Researcher: The target is a transglycosylase from Pseudomonas, with this sequence: MVANEVQNRISEELRLLYSGRIGGVFKLRCIPSFLSKWLMPRLPRLQDAFPDIQLRIIAEDSSGSLRDDDFDLAIDLNDGSYPGLSTTPLLEEELFPVCSPSLLVGKPPLDTPRQLVHFPLLHDITAWRGSYEYAEWEFYLTAIGADGIDVRRGHTFNRNHLTIDAARMGMGVAIARKALITDELEQGLLIVPFGHPIKARKKYVLAYREGALNTPARRAVHDWLVCEAAH

The starting minibinder is: SMSPQEEFGQLYRAALKFLLKARENGGDSDYLAEAEKIFAQMQKFIDDHADDESAPYWQEDLQELQAMYEEVKKQQ

Backbone model:
Amino acid sequence: MVANEVQNRISEELRLLYSGRIGGVFKLRCIPSFLSKWLMPRLPRLQDAFPDIQLRIIAEDSSGSLRDDDFDLAIDLNDGSYPGLSTTPLLEEELFPVCSPSLLVGKPPLDTPRQLVHFPLLHDITAWRGSYEYAEWEFYLTAIGADGIDVRRGHTFNRNHLTIDAARMGMGVAIARKALITDELEQGLLIVPFGHPIKARKKYVLAYREGALNTPARRAVHDWLVCEAAH
Amino acid sequence: SMSPQEEFGQLYRAALKFLLKARENGGDSDYLAEAEKIFAQMQKFIDDHADDESAPYWQEDLQELQAMYEEVKKQQ
């Protein structure tokens, strides 16, 4: 009863508060992995909450200046400096290793970080601004106190969700972001072979121009997204 | 051969390691002092690579560790 039914009631209450005042083109910018894995499953409920909005959704990474983009709201993975913009925290992120159960069939065990030597590693080369191909694995292993493990091997991808897709295919062990793999963990398509959740270095934020939330549509969608991330 | 990104990454993880050790040991001042030495090395590295497109983000990374240092120091 609680999960979907509570979310539906919250969405309906927000719709009633803003009914008849919310319409037109709404431009939403979102980083590609978060769009694909977190936002897309929620878009039908957003559409139901604001039926008179026409969404224009742009999948872009955080490598460019947000000030120059034409958007009503942006979702970004970085809570650093945003000159000329205001931000609202959206979702904290946690990291842990994942692999397909199929990777381990007929193979040495993977219960400790040192056993990674037996498996290919999968790397997101754009894990944060200023990173490099091995940075996310090195960060995770340092954070859990696992020294002296060579991670300079395996396959590289330029989006987290592609790294996860490769892990699902049994190509190796990846670092996953908790918010992006709930379904895969619940369905047993991915498992956590070792370790514990580590707070990611960056978190998801909503970004918007100062004063932008004085517009009813922007306020309504902003509040809806914050409510969705809380649940 | 190490890229600038990898070299900075090594400094970051070395500092993080000392901060984690300090946190596990009640804000141990010796571990915090080691982290401070590495912060100075990180700042010099950033200054020496000011034209690198990553330099502003490396500066944010250093600020993140410095904030962690202050939180761990409160355990004293």

Modeller: All structures and outcomes here are computed predictions, and none has been confirmed by experiment.

Researcher: What does R13Y+Y57L do to the binder?

Modeller: Predicted affinity falls. In the starting design, Arg13 on helix 1 forms a salt bridge with target Glu138 and a hydrogen bond to Tyr132, while Tyr57 on helix 3 rests against target Arg129. The variant cannot be placed reliably on the target, so its contacts are unknown, and neither substitution can be blamed alone.

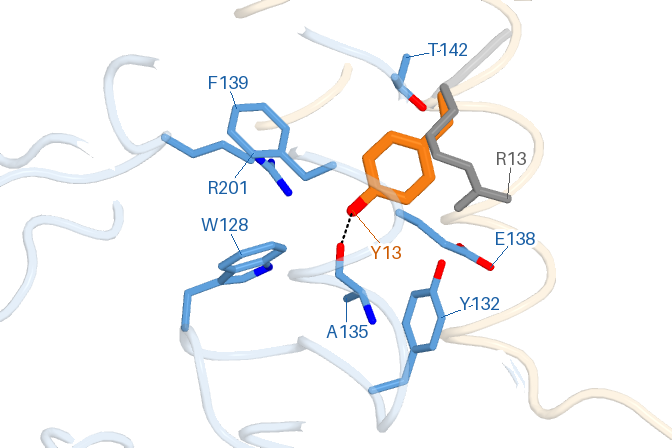
R13Y is shown with the old side chain in gray, the new one in orange and target residues, including Tyr132, Glu138, Phe139 and Thr142, in blue. In every panel, a dashed line is a polar contact in that particular model; the text goes by what most predictions agree on, which may be fewer bonds.

Researcher: And R13L on its own?

Modeller: The modelled interaction gets much stronger, and this becomes the running best. Leucine gives up arginine's salt bridge and hydrogen bond, but still lies against target Glu138 and Thr142 and now meets Phe139. Binder Gln10 picks up hydrogen bonds to target Tyr132 and Glu138, and binder Gln5 shifts from target Tyr132 to Gly130. A compact hydrophobic side chain probably suits the Phe139 ring, while a neighbour satisfies the polar groups.

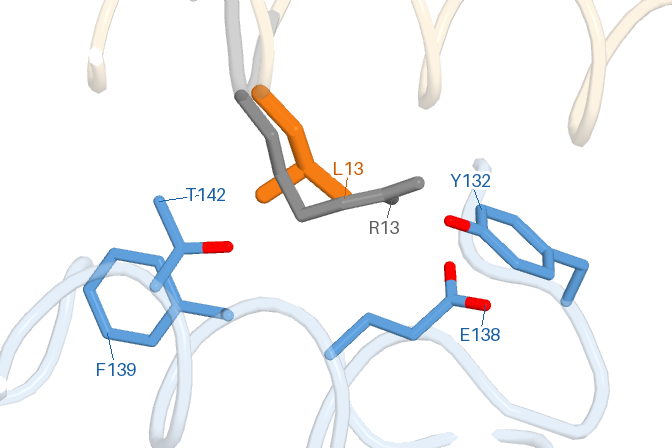
R13L is shown with target Tyr132, Glu138, Phe139 and Thr142.

Researcher: What about Y12K, next door?

Modeller: It comes out behind in the prediction. Tyr12 leans on target Phe139 and Arg201 and hydrogen-bonds to the latter, whereas lysine finds no lasting partner. Binder Glu60 also loses a hydrogen bond to the backbone of target Ser81. Trading a broad ring for a positive charge near an arginine is the likely cost.

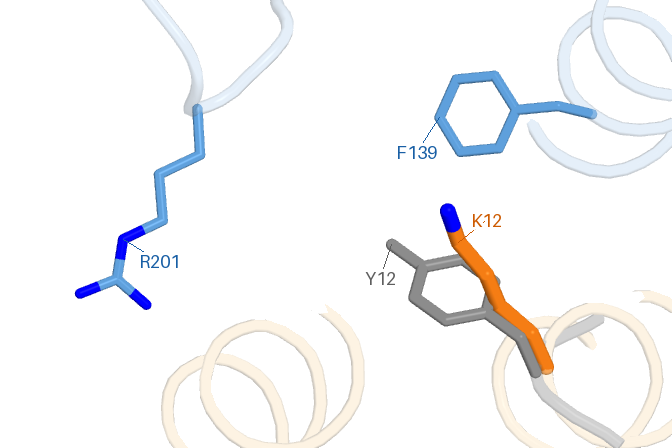
Y12K appears beside target Phe139 and Arg201.

Researcher: How does Q5K fare, near the start of helix 1?

Modeller: Predicted affinity rises, so Q5K joins R13L in the running best. Lysine touches target Gly130 just as glutamine does, and the only added contact is farther along the helix, between binder Lys17 and target Thr142. The contacts offer no clear explanation for the gain.

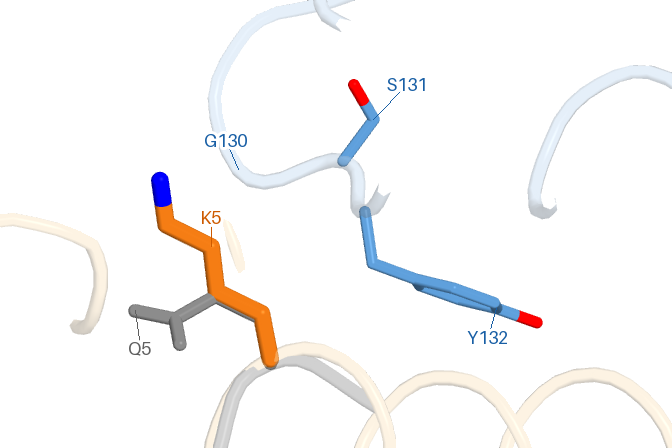
Q5K is drawn with target Gly130, Ser131 and Tyr132.

Researcher: What happens with E64Q on helix 3?

Modeller: The modelled interaction is about the same, and Glu64 stays. Its salt bridge with target Arg201 gives way to a hydrogen bond from glutamine to that residue's backbone. One polar contact may simply compensate for the other.

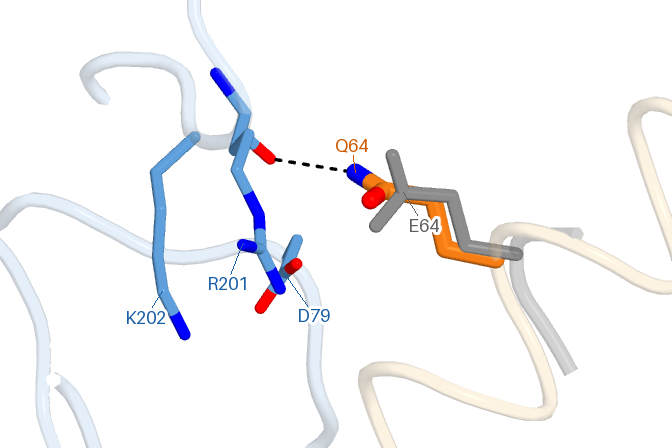
E64Q is shown with target Asp79, Arg201 and Lys202.

Researcher: And D30E on helix 2?

Modeller: It comes out level in the prediction and is not kept. Neither side chain holds a contact with the target, so adding one carbon while preserving the charge would be expected to matter little.

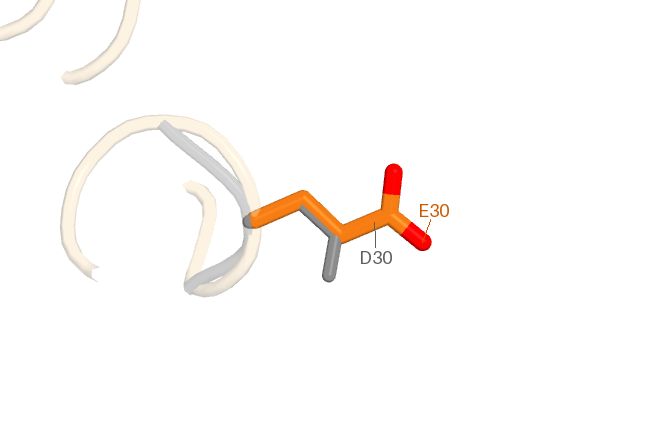
D30E is shown with no target residue near enough to draw.

Researcher: Back on helix 1, what does L20K do?

Modeller: Predicted affinity falls sharply. Leu20 sits against Ala143 on a target helix. Lysine keeps that contact and even adds a hydrogen bond to the alanine's backbone. One reading is that a single hydrogen bond cannot repay the cost of drawing a charge out of water and against a nonpolar surface.

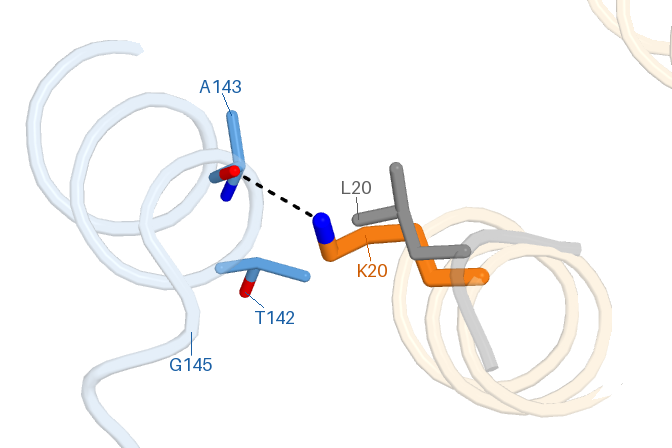
L20K appears with target Thr142, Ala143 and Gly145.

Researcher: How about K17Y?

Modeller: That variant comes out far behind in the prediction. Lys17 lies along target Thr142 and pairs its charge with Asp147, while tyrosine only grazes the two. A rigid, neutral ring seems a poor replacement for a flexible chain with a positive tip.

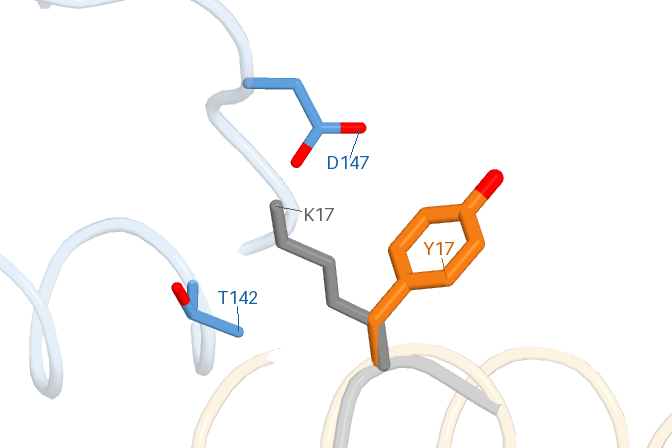
K17Y is drawn beside target Thr142 and Asp147.

Researcher: What is the effect of F8L?

Modeller: Predicted affinity is essentially unchanged, and Phe8 remains. Although this position is on helix 1, neither phenylalanine nor leucine engages the target consistently, which probably explains the tolerance.

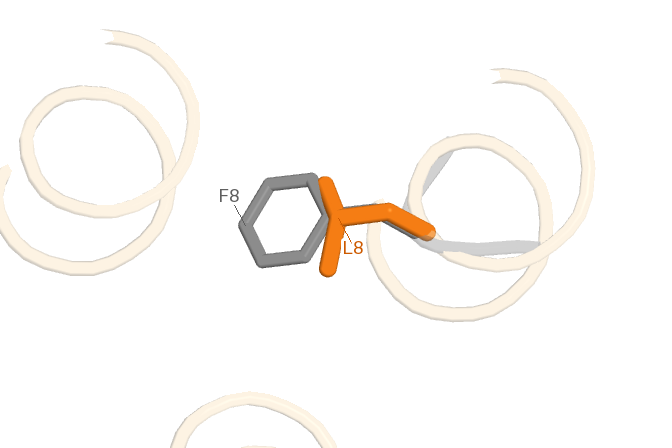
F8L is shown without target residues, as none lies close enough.

Researcher: What if Leu13 changes, with L13E?

Modeller: The modelled interaction gets much weaker. Glutamate hydrogen-bonds to target Thr142 and the backbone of Phe139, but loses leucine's packing on both and sits against the negatively charged Glu138. Elsewhere, binder Lys5, Leu20 and Trp58 gain contacts, while Lys17 parts from target Asp147 and Leu20 from target Ala143. Charge repulsion and lost hydrophobic contact plausibly outweigh the added hydrogen bonds.

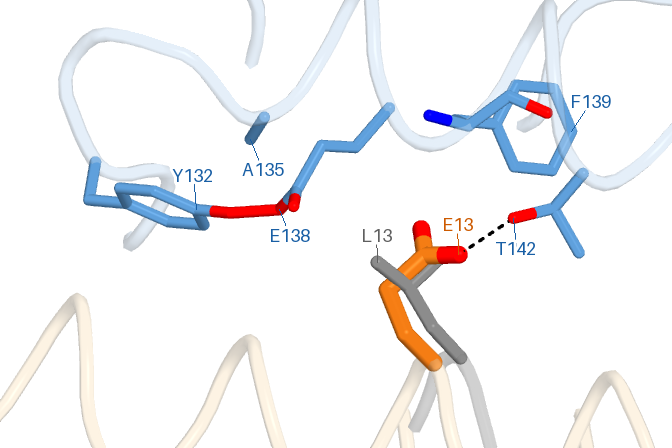
L13E is shown among target Tyr132, Ala135, Glu138, Phe139 and Thr142.

Researcher: And L13M+L16V?

Modeller: Predicted affinity falls a long way. Methionine keeps target Phe139 and Thr142 but leaves Glu138. Leu16 also covers Phe139 and Thr142, whereas the shorter valine scarcely reaches the threonine. Binder Gln10 loses its hydrogen bond to target Glu138, and binder Lys17 its salt bridge. Both replacements are hydrophobic, so reach and shape may be the problem, though their effects cannot be separated.

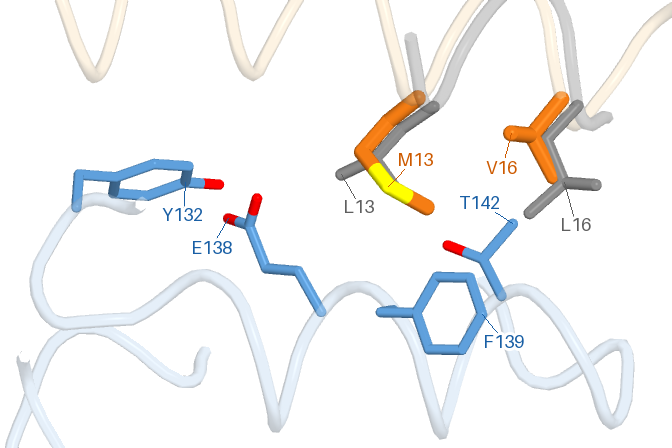
L13M+L16V appears with target Tyr132, Glu138, Phe139 and Thr142.

Researcher: What does L16R do alone?

Modeller: It comes out well behind in the prediction, by a large margin. Arginine retains the contact with target Phe139 but drops Thr142. Binder Lys5, Leu13 and Leu20 also lose their packing on target Gly130, Thr142 and Ala143, respectively. A charge in the middle of this hydrophobic cluster appears to unsettle the fit along the helix.

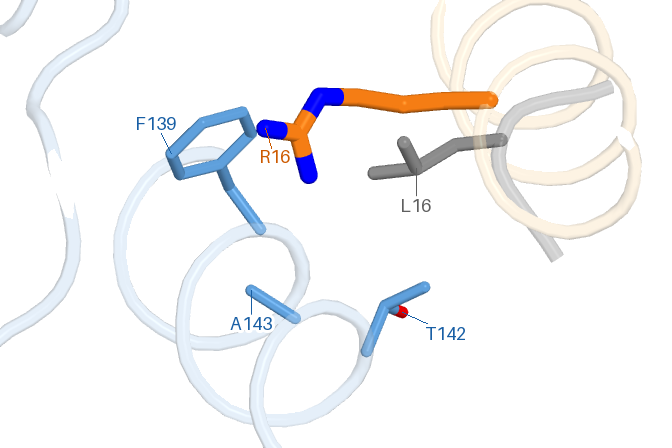
L16R is drawn with target Phe139, Thr142 and Ala143.

Researcher: How does Y12W+K17T compare?

Modeller: The modelled interaction gets weaker. Tryptophan still rests on target Phe139 and Arg201, though without tyrosine's hydrogen bond. Threonine cannot form the salt bridge to target Asp147 and only brushes Thr142. Given K17Y, losing the lysine is a reasonable suspect, but this pair does not isolate it.

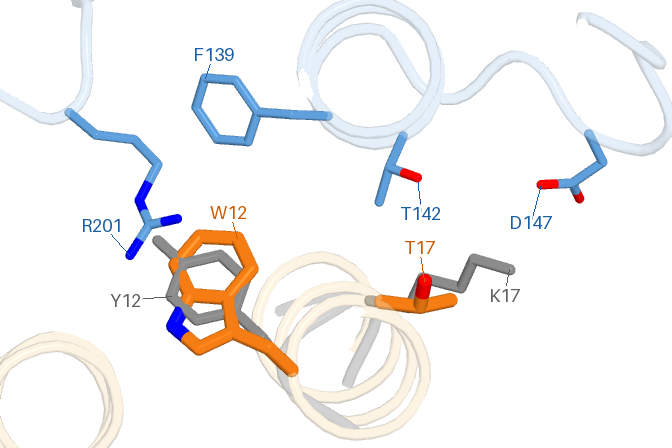
Y12W+K17T is shown with target Phe139, Thr142, Asp147 and Arg201.

Researcher: What about S29A on helix 2?

Modeller: Predicted affinity holds about steady, so the running best stands. Neither serine nor alanine has a stable target contact. The salt bridge from binder Lys17 to target Asp147 disappears in this model at no evident cost, a caution against explaining too much by that one contact.

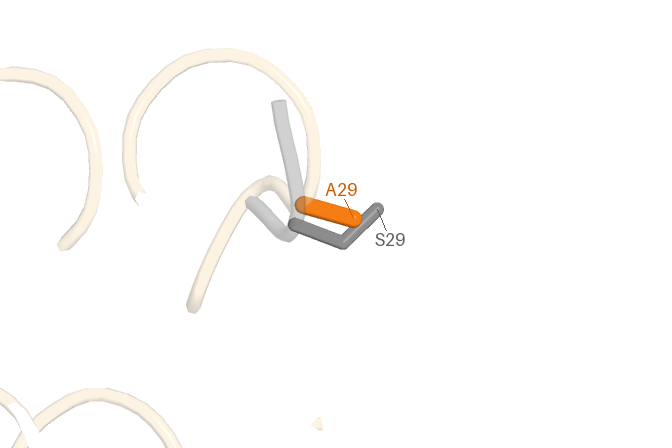
S29A appears with no target residue within drawing range.

Researcher: And Y12F+L16F?

Modeller: This variant comes out ahead in the prediction, and both substitutions enter the running best. Phe12 preserves the packing on target Phe139 and Arg201 without the hydrogen bond. Phe16 keeps target Phe139 and Thr142 and extends to Ala143, while binder Leu13 and Leu20 lose touch with Thr142 and Ala143, respectively. On helix 3, Trp58 gains a hydrogen bond to the backbone of target Gly130, and Glu60 a salt bridge with target Arg129. The larger ring at position 16 may cover the patch better, but the credit belongs to the pair.

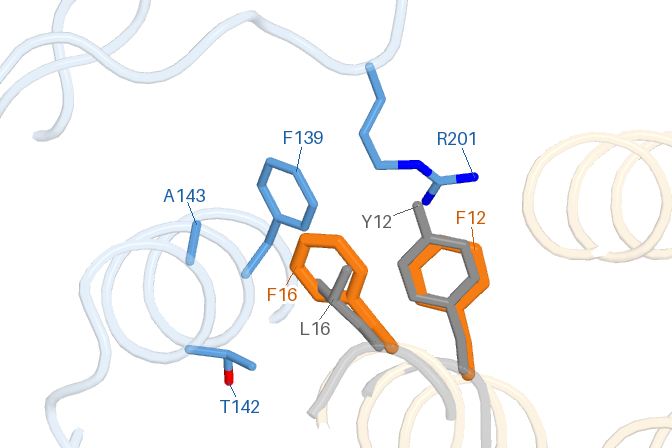
Y12F+L16F is drawn with target Phe139, Thr142, Ala143 and Arg201.

Researcher: What does Q10K change?

Modeller: The modelled interaction stays much as it is, and Gln10 is retained. Its hydrogen bonds to target Tyr132 and Glu138 are exchanged for a lysine salt bridge with Glu138, and binder Glu60 loses its pairing with target Arg129. Either polar arrangement seems acceptable here.

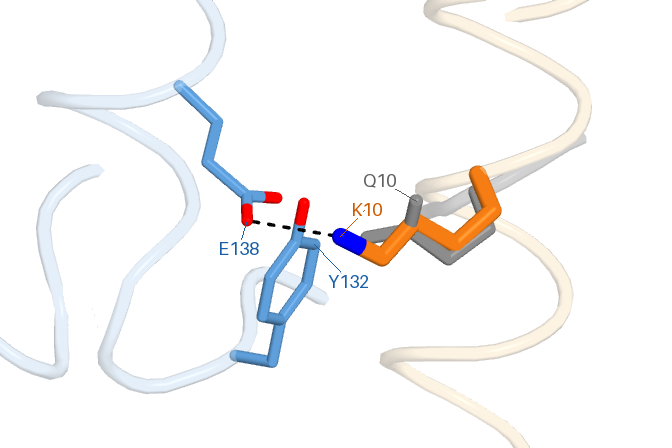
Q10K appears beside target Tyr132 and Glu138.

Researcher: How does K17R fare?

Modeller: It is roughly level in the prediction and is not carried forward. Like lysine, arginine runs along target Thr142 and forms a salt bridge with Asp147. It adds a hydrogen bond to Thr142, while the bridge from binder Glu60 to target Arg129 is lost. The two long, positive side chains appear interchangeable.

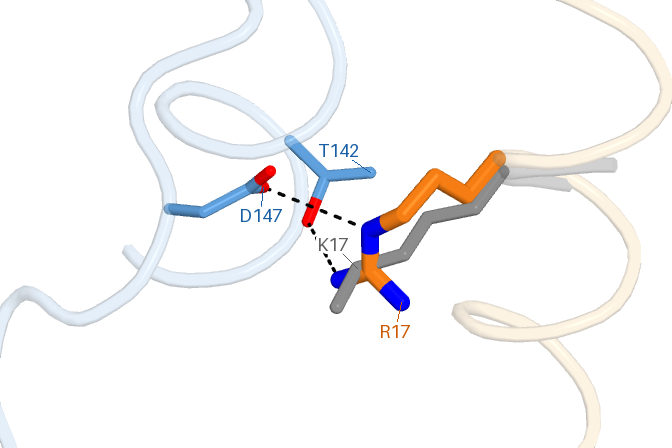
K17R is shown with target Thr142 and Asp147.

Researcher: And K17I?

Modeller: Predicted affinity falls steeply. Isoleucine still touches target Thr142 but has no charge to offer Asp147. Binder Glu60 loses its salt bridge too, although that also happens in variants that come out level. Taken together, the substitutions at position 17 suggest that length and positive charge matter, even if the bridge is not present in every model.

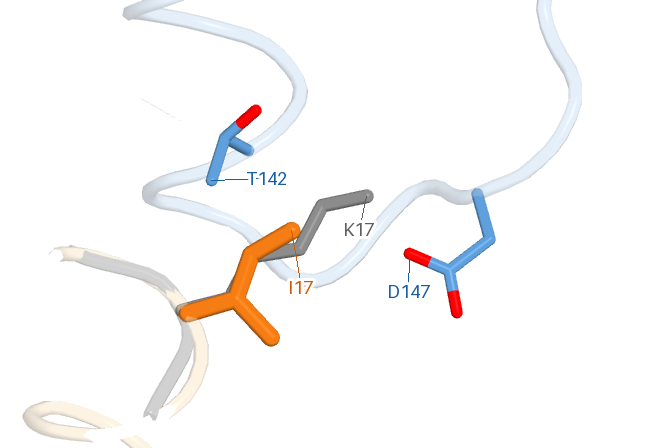
K17I is drawn next to target Thr142 and Asp147.

Researcher: Which design is best overall?

Modeller: The one carrying Q5K+Y12F+R13L+L16F, which comes out far ahead of the start in the prediction. Its sequence is: SMSPKEEFGQLFLAAFKFLLKARENGGDSDYLAEAEKIFAQMQKFIDDHADDESAPYWQEDLQELQAMYEEVKKQQ

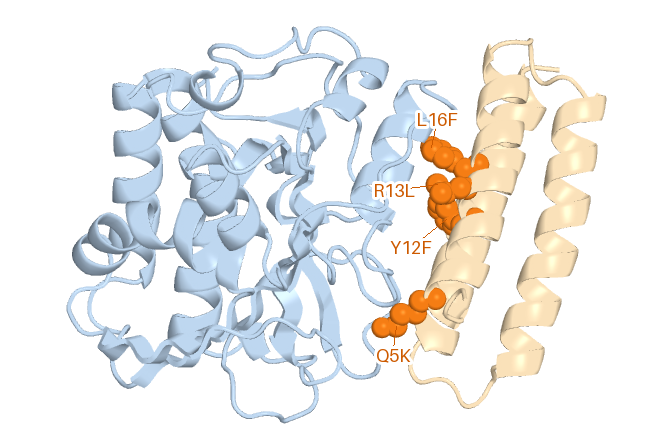
The whole final complex is shown with the target in pale blue, the binder in pale orange and the side chains changed by Q5K+Y12F+R13L+L16F as orange spheres.

Researcher: So what does this target want from a binder?

Modeller: The predictions favor a hydrophobic face on binder helix 1, set against the target helix bearing Glu138, Phe139, Thr142 and Ala143. That means an aromatic ring at binder position 12, leucine at 13 and 20, and a large nonpolar side chain at 16, with phenylalanine at both 12 and 16 the best combination tried.

Around that face, they favor polar partners: lysine or arginine at 17 for target Asp147, glutamine or lysine at 10 for target Glu138, and lysine at 5 beside the target's Tyr132 loop. Binder Glu6 pairs with target Arg152. On helix 3, Tyr57, Trp58 and Glu60 meet target Arg129 and Gly130, while Asp61 and Glu64 face target Arg201 and Lys202. Of these supporting residues, only Glu64 is varied alone, and glutamine serves about as well.

The predictions disfavor charges at binder positions 12, 13, 16 and 20, even when they bring extra hydrogen bonds, as well as the neutral replacements tried at 17. Conservative substitutions away from the interface, at 8, 29 and 30, leave predicted affinity about where it is.